# A nanobody against archaeal cytidylate kinase

The target is an archaeal cytidylate kinase, an enzyme that phosphorylates CMP. The site is almost entirely helical and mixes charged side chains with nonpolar patches. Every structure and binding outcome here is a computer prediction, and nothing has been measured.

Target sequence: MLVAISGLPGSGTTTAGRLLADALGWEFQSSGELFRSMADARGVSLAEFGALAENDERIDRELDDRAVTLMRGGGGLVMEGRLAGWMAFRNAFGEARVWLESDAATRARRVADRDGGSASEQQATMAVRETSEAARYLDYYNIDIGSREPYTLLIDSGALAPDAIVARIRGAL

Starting nanobody: QLQLVESGGGLVQAGGSMRLSCAASRNISRSVVGWHRQAPGKQRELVAKIYRDSTDYADSVKGRFTISRDNTKNTVYLQMNSLKVEDTAVYYCAAVAHHDDDVYWGQGTQVTVSS

In silico complex, binder last:
Amino acid sequence: MLVAISGLPGSGTTTAGRLLADALGWEFQSSGELFRSMADARGVSLAEFGALAENDERIDRELDDRAVTLMRGGGGLVMEGRLAGWMAFRNAFGEARVWLESDAATRARRVADRDGGSASEQQATMAVRETSEAARYLDYYNIDIGSREPYTLLIDSGALAPDAIVARIRGAL
Amino acid sequence: QLQLVESGGGLVQAGGSMRLSCAASRNISRSVVGWHRQAPGKQRELVAKIYRDSTDYADSVKGRFTISRDNTKNTVYLQMNSLKVEDTAVYYCAAVAHHDDDVYWGQGTQVTVSS
């Protein structure tokens, strides 16, 4: 059984995903954690692995393959990541595929609270990141990240506390 | 550890031209690279970006500014023509590393357009 959770940076996907997995007694996996485990498996630091990935798109494909393998696994899983919903959709997986929406200002404030800097600086940085991701996802996967086609549930994470988000997802299962 | 260094800013009269350079410390051919600007009291805004062969521009600069790159020098350029006083700002280069979410900013270069 699978729930995929996606959203733009600062939408609260990691927090909601961990709480949901805890509430269901399921495993939790993020794309970031998966990337770190690949670095560990190769015996290199995360920074070294990131540099390798900059020059080798086979690492992208390996990350994708590992994510799909975990989604196919059959135990309860909450998968969190920018492309988690799309990968679940394209492979016909997921009891729910959830998109967390939040406006840019709210997301920038959350990121600034977590990582430092002003909300204004974080909003500029996040806009650059999101634009870059949109271009890469279209180029590499033919995915319009702005499309809501893959998702079975859209939740306004700017208006809801994490527990309310979890309750909403559980109610749709 | 991507470092970006902007150069080419300065004082120019309205109607004039100026070329900015953004030199990267390593290969950025797979990165989205953009020029942004911030005028006093305003939020930083995208001016132009380049990814592979695709370019995009803010409406306020279309037809006047051209972004380009030379991957052999790890450098991205912004050619600014028909400059206006409202183009006065600090101009920043930004690049996103291909495999991480980190955005790398340069320190900025001042462009001042006098009437």
């Amino acid at each position: 059984m699978l729930v995929a959770i996606s959203g733009l940076p600062g939408s609260g996907t990691t927090t909601a995903g961990r709480l949901l997995a805890d509430a269901l007694g399921w495993e939790f996996q993020s794309s970031g954690e998966l990337f770190r485990s690949m670095a560990d498996a190769r015996g290199v630091s995360l920074a070294e692995f990131g540099a390798l990935a900059e020059n080798d798109e086979r690492i992208d494909r390996e990350l994708d393959d590992r994510a799909v393998t975990l989604m196919r696994g059959g135990g309860g899983l909450v998968m969190e990541g920018r492309l988690a919903g799309w990968m679940a959709f394209r492979n016909a997986f997921g009891e729910a595929r959830v998109w967390l929406e939040s406006d840019a200002a709210t997301r920038a404030r959350r990121v600034a609270d977590r990582d430092g800097g002003s909300a204004s600086e974080q909003q500029a940085t996040m806009a650059v990141r999101e634009t870059s991701e949109a271009a890469r996802y279209l180029d590499y996967y033919n995915i319009d990240i702005g499309s809501r086609e893959p998702y079975t549930l859209l939740i306004d994470s700017g208006a809801l506390a994490p527990d309310a988000i979890v309750a909403r997802i559980r109610g749709a299962l | 550890q991507l470092q970006l260094v902007e150069s080419g800013g300065g004082l120019v009269q309205a109607g004039g031209s100026m070329r900015l350079s953004c030199a990267a410390s390593r290969n950025i051919s797979r990165s989205v690279v953009g020029w942004h600007r911030q005028a006093p009291g305003k939020q930083r805004e995208l001016v132009a970006k380049i990814y592979r062969d695709s370019t995009d521009y803010a409406d306020s600069v279309k037809g006047r500014f051209t972004i380009s790159r030379d991957n052999t020098k790890n450098t991205v350029y912004l050619q600014m023509n028909s400059l206006k006083v409202e183009d006065t700002a600090v101009y920043y280069c930004a690049a996103v590393a291909h495999h991480d979410d980190d955005v790398y900013w340069g320190q900025g270069t001042q462009v001042t357009v006098s009437s």

Numbering runs sequentially along each chain, not by an antibody scheme. At the start, the binder's R30 (CDR1) reaches target E54, E57 and Y140, its Y51 and R52 (CDR2) meet target D139, and its CDR3 stretches from target D60 to T125. All changes are in the binder, and each mutant is built from and compared with the best design so far.

## The three binding loops

What does R30H + V32F + H99P do to the starting design?

Result: It is predicted to strengthen binding and becomes the best design so far. The binder shifts, and its F32 covers target V128, T131 and S132, where valine reached only S132. Residue 99 leaves target A53, E54 and D60 to lie against E133, R136 and Y137, with a backbone hydrogen bond to R129. Binder H30 trades arginine's hydrogen bonds for one to target N55. No single change can take the credit.

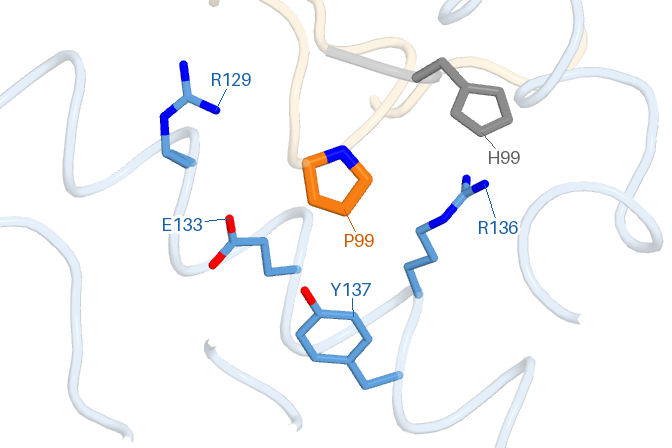
H99P near target R129, E133, R136 and Y137 (blue), old side chain gray and new orange, with the old binder overlaid on the new pose. In every panel, a dashed line is a polar contact in that particular model; some don't hold up in repeat predictions, and the text doesn't count them.

How does A97G + H98P fare?

Result: This mutant comes out behind in the prediction. Binder G97 only grazes target E54, which alanine rested against. Residue 98 moves from target F35 and A53 to G50 and A51 and loses its hydrogen bond to D60, which proline cannot donate.

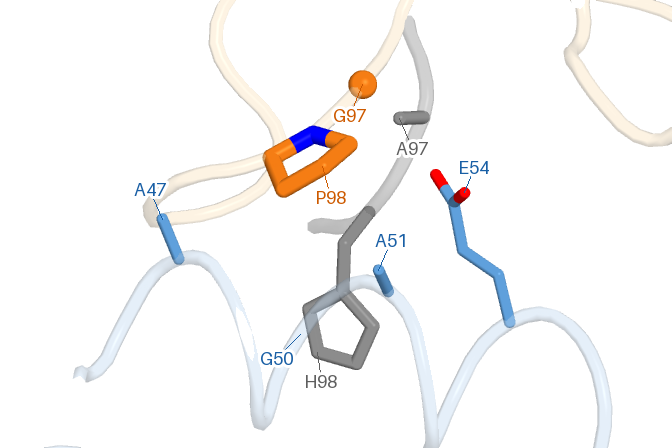
A97G + H98P with target A47, G50, A51 and E54, the old binder overlaid.

What follows from D100M + V103L?

Result: The modelled interaction gets much weaker. Beforehand, binder D100 touches target F35, and binder V103 sits against target T125, V128 and R129. The mutant cannot be placed reliably, so no new contacts explain the loss.

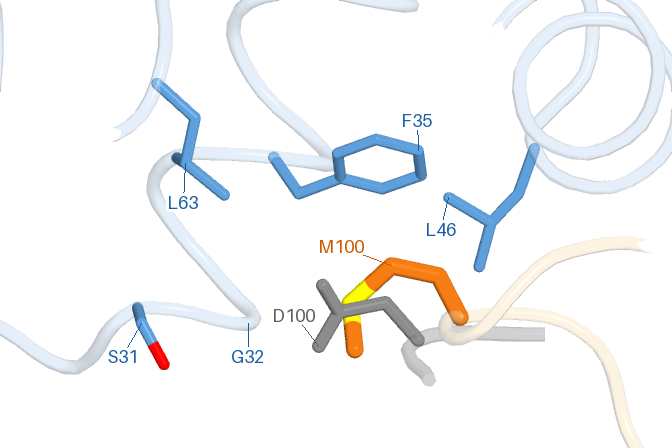
D100M laid onto the earlier pose, near target S31, G32, F35, L46 and L63.

Where does R52E + H98V + V103W land?

Result: It comes out far behind in the prediction, with no dependable binding position. R52E puts a negative charge where arginine paired with target D139, H98V removes the side chain that bonded to target D60, and tryptophan may crowd valine's spot. Any of these could contribute.

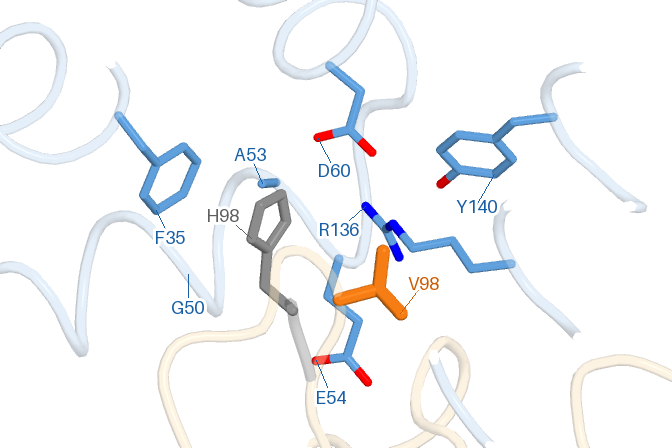
H98V laid onto the earlier pose, near target F35, A53, D60 and R136.

What is the effect of H30R alone?

Result: The mutant is predicted to bind more tightly and is carried forward. Histidine's hydrogen bond to target N55 gives way to one from arginine to the backbone of target E54, and the side chain touches both residues. A long, positive donor plausibly suits this acidic edge. The earlier gain therefore probably came from V32F, H99P or both.

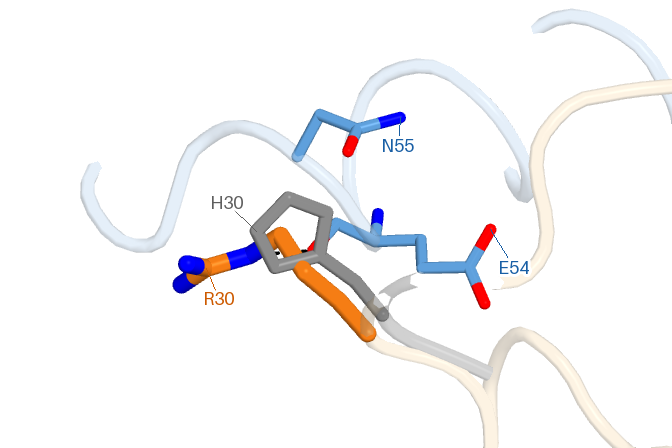
H30R beside target E54 and N55.

How does the interface respond to P99M?

Result: The change is predicted to weaken binding. Methionine lies against target F35 and A53, giving up proline's contacts with target E133, R136 and Y137 and the backbone bond to R129. Proline restricts the backbone, so replacing it may loosen a useful loop shape.

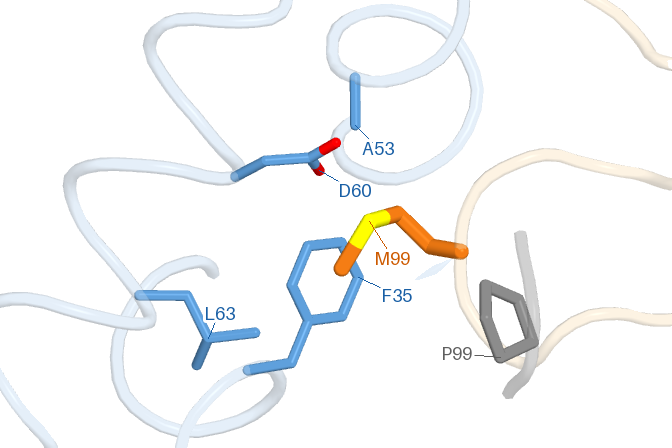
P99M with target F35, A53, D60 and L63, the old binder overlaid.

What happens with F32W + D100N + V103I?

Result: Predicted binding is about the same, and the changes are not kept. Each residue retains its partners: target V128, T131 and S132 for binder W32, target F35 for N100, and target T125, V128 and R129 for I103. These positions seem to accept close chemical relatives.

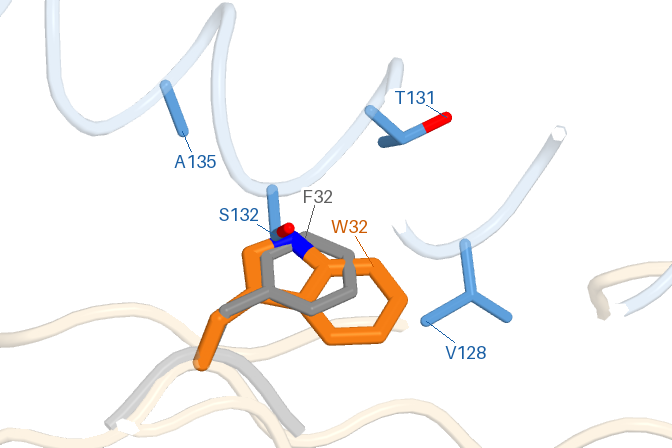
F32W against target V128, T131, S132 and A135.

## CDR1 and CDR3 around target E54 and D60

What does R30K + H98V + V103E do?

Result: It is predicted to weaken binding greatly, and no trustworthy pose emerges. Lysine lacks the branched, donor-rich tip of the arginine at target E54, valine cannot replace histidine's bond to target D60, and glutamate brings charge beside nonpolar target V128. Their effects cannot be separated.

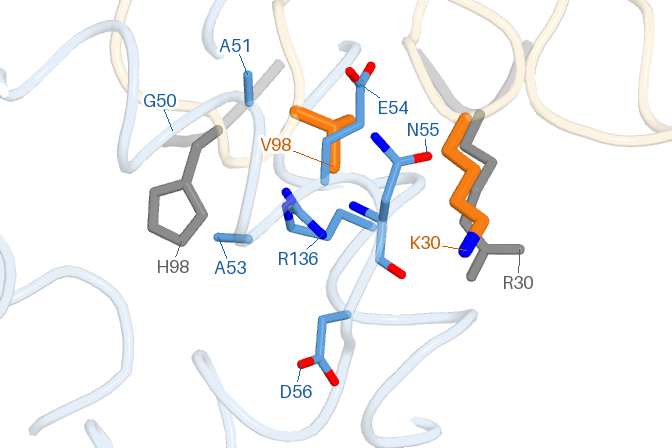
R30K and H98V laid onto the earlier pose, near target A53, E54, N55 and R136.

How does Y51F + P99Y compare?

Result: The modelled interaction gets weaker. Binder F51 keeps tyrosine's contacts with target A135, R136 and D139. Residue 99, however, leaves the helix carrying target R136 for F35 and G50, and the binder shifts. This suggests, without proving, that losing proline is the cause.

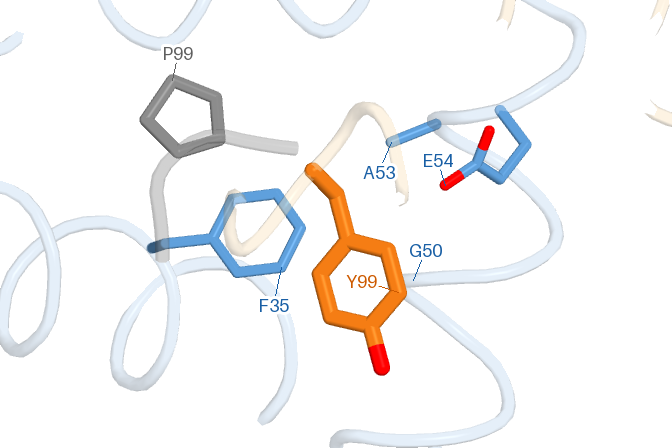
P99Y with target F35, G50, A53 and E54, the old binder overlaid.

What comes of R30N + H98S + D102Q?

Result: This mutant is predicted to bind more weakly. In a shifted pose, binder N30 loses arginine's hold on target E54 and N55, and binder S98 only brushes target D60, to which histidine bonded. Both may be too short. Residue 102 loses what was only a faint touch on target R129.

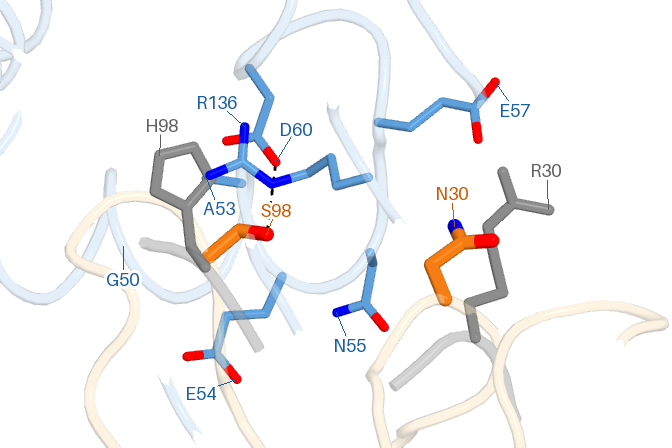
R30N and H98S among target G50, A53, E54, N55 and D60.

Where does S31M + F32Y + P99A land?

Result: It comes out behind in the prediction. Binder Y32 keeps phenylalanine's contacts, but M31 merely rests on target E54, where serine made hydrogen bonds. The binder moves, and its A99 touches target F35 instead of R129, E133, R136 and Y137. Lost bonds and a looser loop are both plausible causes.

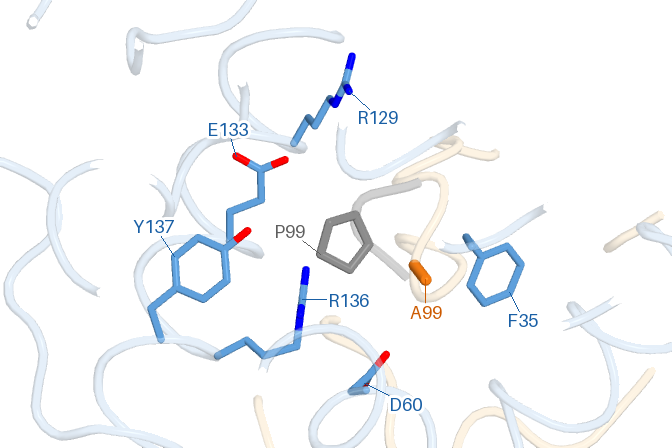
P99A with target F35, R129, E133, R136 and Y137.

What is the effect of H98N alone?

Result: The change is predicted to weaken binding. Asparagine stays against target G50 and A53 and gains a backbone bond to E54, but loses histidine's contacts with F35 and R136 and its bond to D60. New salt bridges from binder R30 and R52 to target E57 apparently do not compensate.

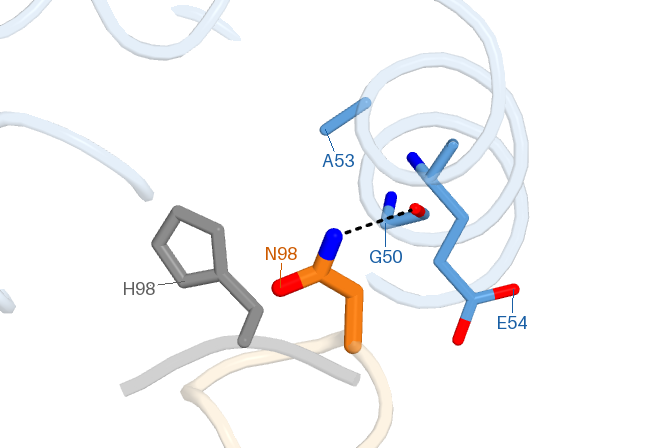
H98N with target G50, A53 and E54, the old binder overlaid.

How does S31L + H98F fare?

Result: It draws level in the prediction and is not carried forward. Binder L31 loses serine's hydrogen bonds to target E54, and F98 loses histidine's to target D60. As the pose adjusts, F98 gains packing and a backbone bond at target E54, and binder P99 reaches target F35 and L46. These gains may offset the losses.

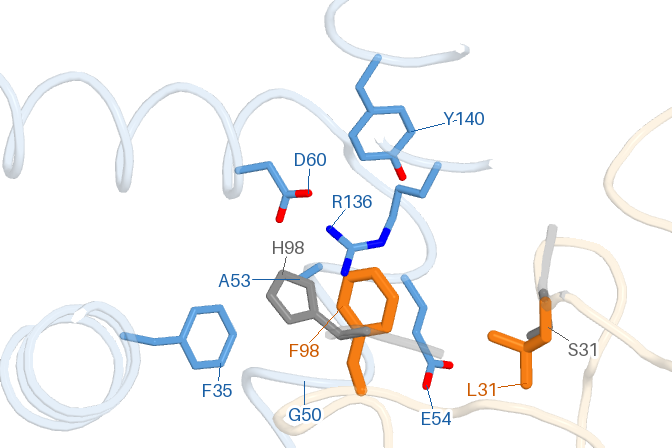
S31L + H98F among target F35, G50, A53, E54, D60 and R136.

## The flanks of the interface

What does V103A do?

Result: The modelled interaction gets weaker. Valine's branched side chain fits against target T125, V128 and R129, which alanine hardly reaches, and binder D101 loses its backbone bond to target R129. This helical surface seems to need more nonpolar bulk than a methyl group offers.

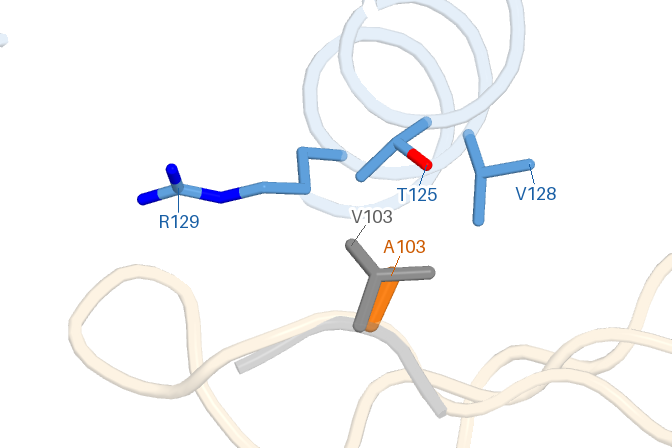
V103A beside target T125, V128 and R129.

What happens with D53E?

Result: Predicted binding is essentially unchanged, so the binder keeps D53. Neither side chain makes lasting contact with the target, and the charge is the same, which probably explains the indifference.

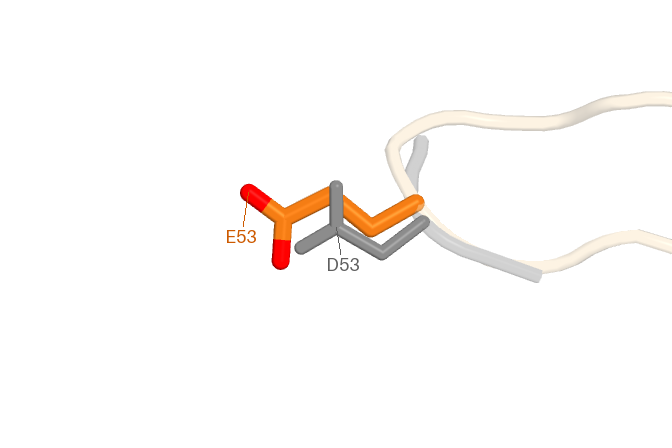
D53E, with no target residue close enough to draw.

## The CDR3 tip beside target F35

What follows from H98N + D100T?

Result: The pair is predicted to strengthen binding and becomes the best design so far. Binder N98 exchanges histidine's bond to target D60 for a hydrogen bond to R136 and a backbone bond to E54. Binder T100 touches target F35, as aspartate did. Elsewhere, binder N27 bonds to target N55, R30 gains a bond to the backbone of target A53, and P99 now rests on target F35, D60 and L63.

Since H98N alone falls behind in the prediction, D100T makes the difference in this pairing, though it is untested by itself. A neutral side chain may suit the aromatic ring of target F35 better than a charged one, but the unchanged contact does not settle this.

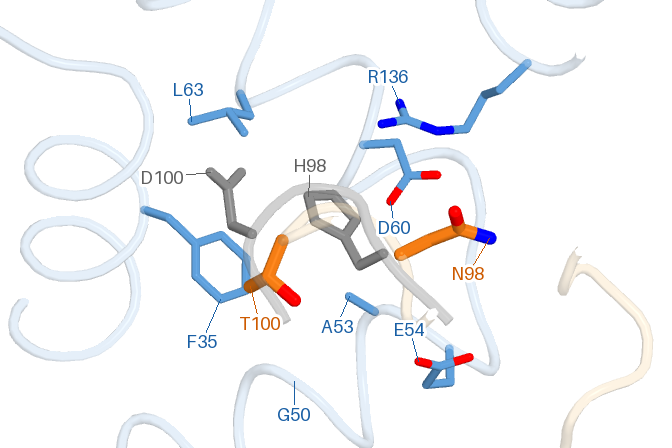
H98N + D100T among target F35, E54, D60, L63 and R136.

How does the interface respond to P99R?

Result: The mutant is predicted to bind far more weakly. Arginine keeps proline's contacts with target F35, D60 and L63 and adds a salt bridge to D60, but it also sits near the positive target R136, and binder N27 loses its bond to target N55. Repulsion and lost rigidity may outweigh the new ion pair.

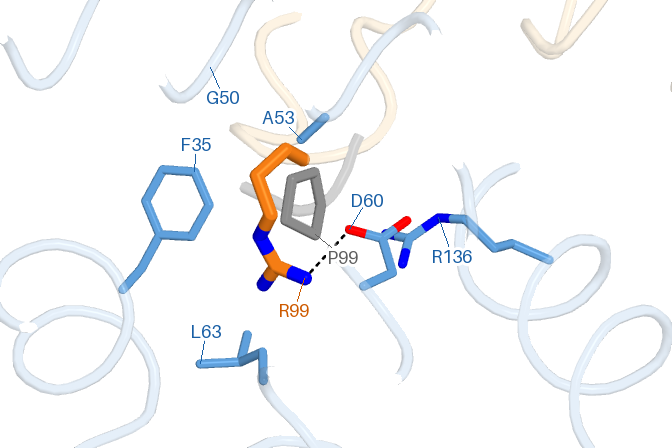
P99R among target F35, A53, D60, L63 and R136.

## The whole interface

The best design overall carries V32F + H98N + H99P + D100T. It comes out far ahead of the start in the prediction, and its interface is modelled with confidence.

Final sequence: QLQLVESGGGLVQAGGSMRLSCAASRNISRSFVGWHRQAPGKQRELVAKIYRDSTDYADSVKGRFTISRDNTKNTVYLQMNSLKVEDTAVYYCAAVANPTDDVYWGQGTQVTVSS

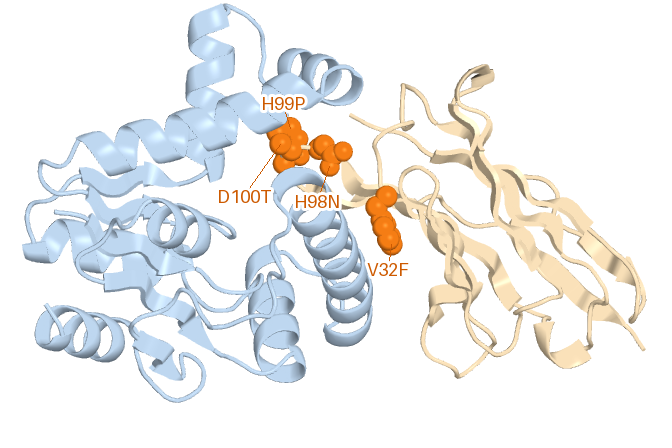
The final complex, target pale blue and binder pale orange, with side chains that differ from the start as orange spheres.

Along the target helix from T125 to S132, the predictions favor nonpolar cover: an aromatic ring at binder position 32 and a medium, branched side chain at 103. Valine serves there, and isoleucine is tolerated in combination. Alanine is predicted to weaken binding, while leucine, tryptophan and glutamate appear only in combined mutants that fall far behind.

At the target's acidic patches, the predictions favor hydrogen-bond donors and positive charge. Binder R30 reaches the backbone of target A53 and E54 and pairs with D60, while binder S31 bonds to target E54. Binder Y51 and R52 hold target D139, although neither is tested alone.

At the CDR3 tip, they favor proline at 99, flanked by the neutral, polar pair N98 and T100. Every mutant that replaces this proline falls behind, even one that gains a salt bridge. On this computed evidence, avoid giving up the proline, shrinking residue 103, or judging a residue at 98 without considering its neighbor at 100.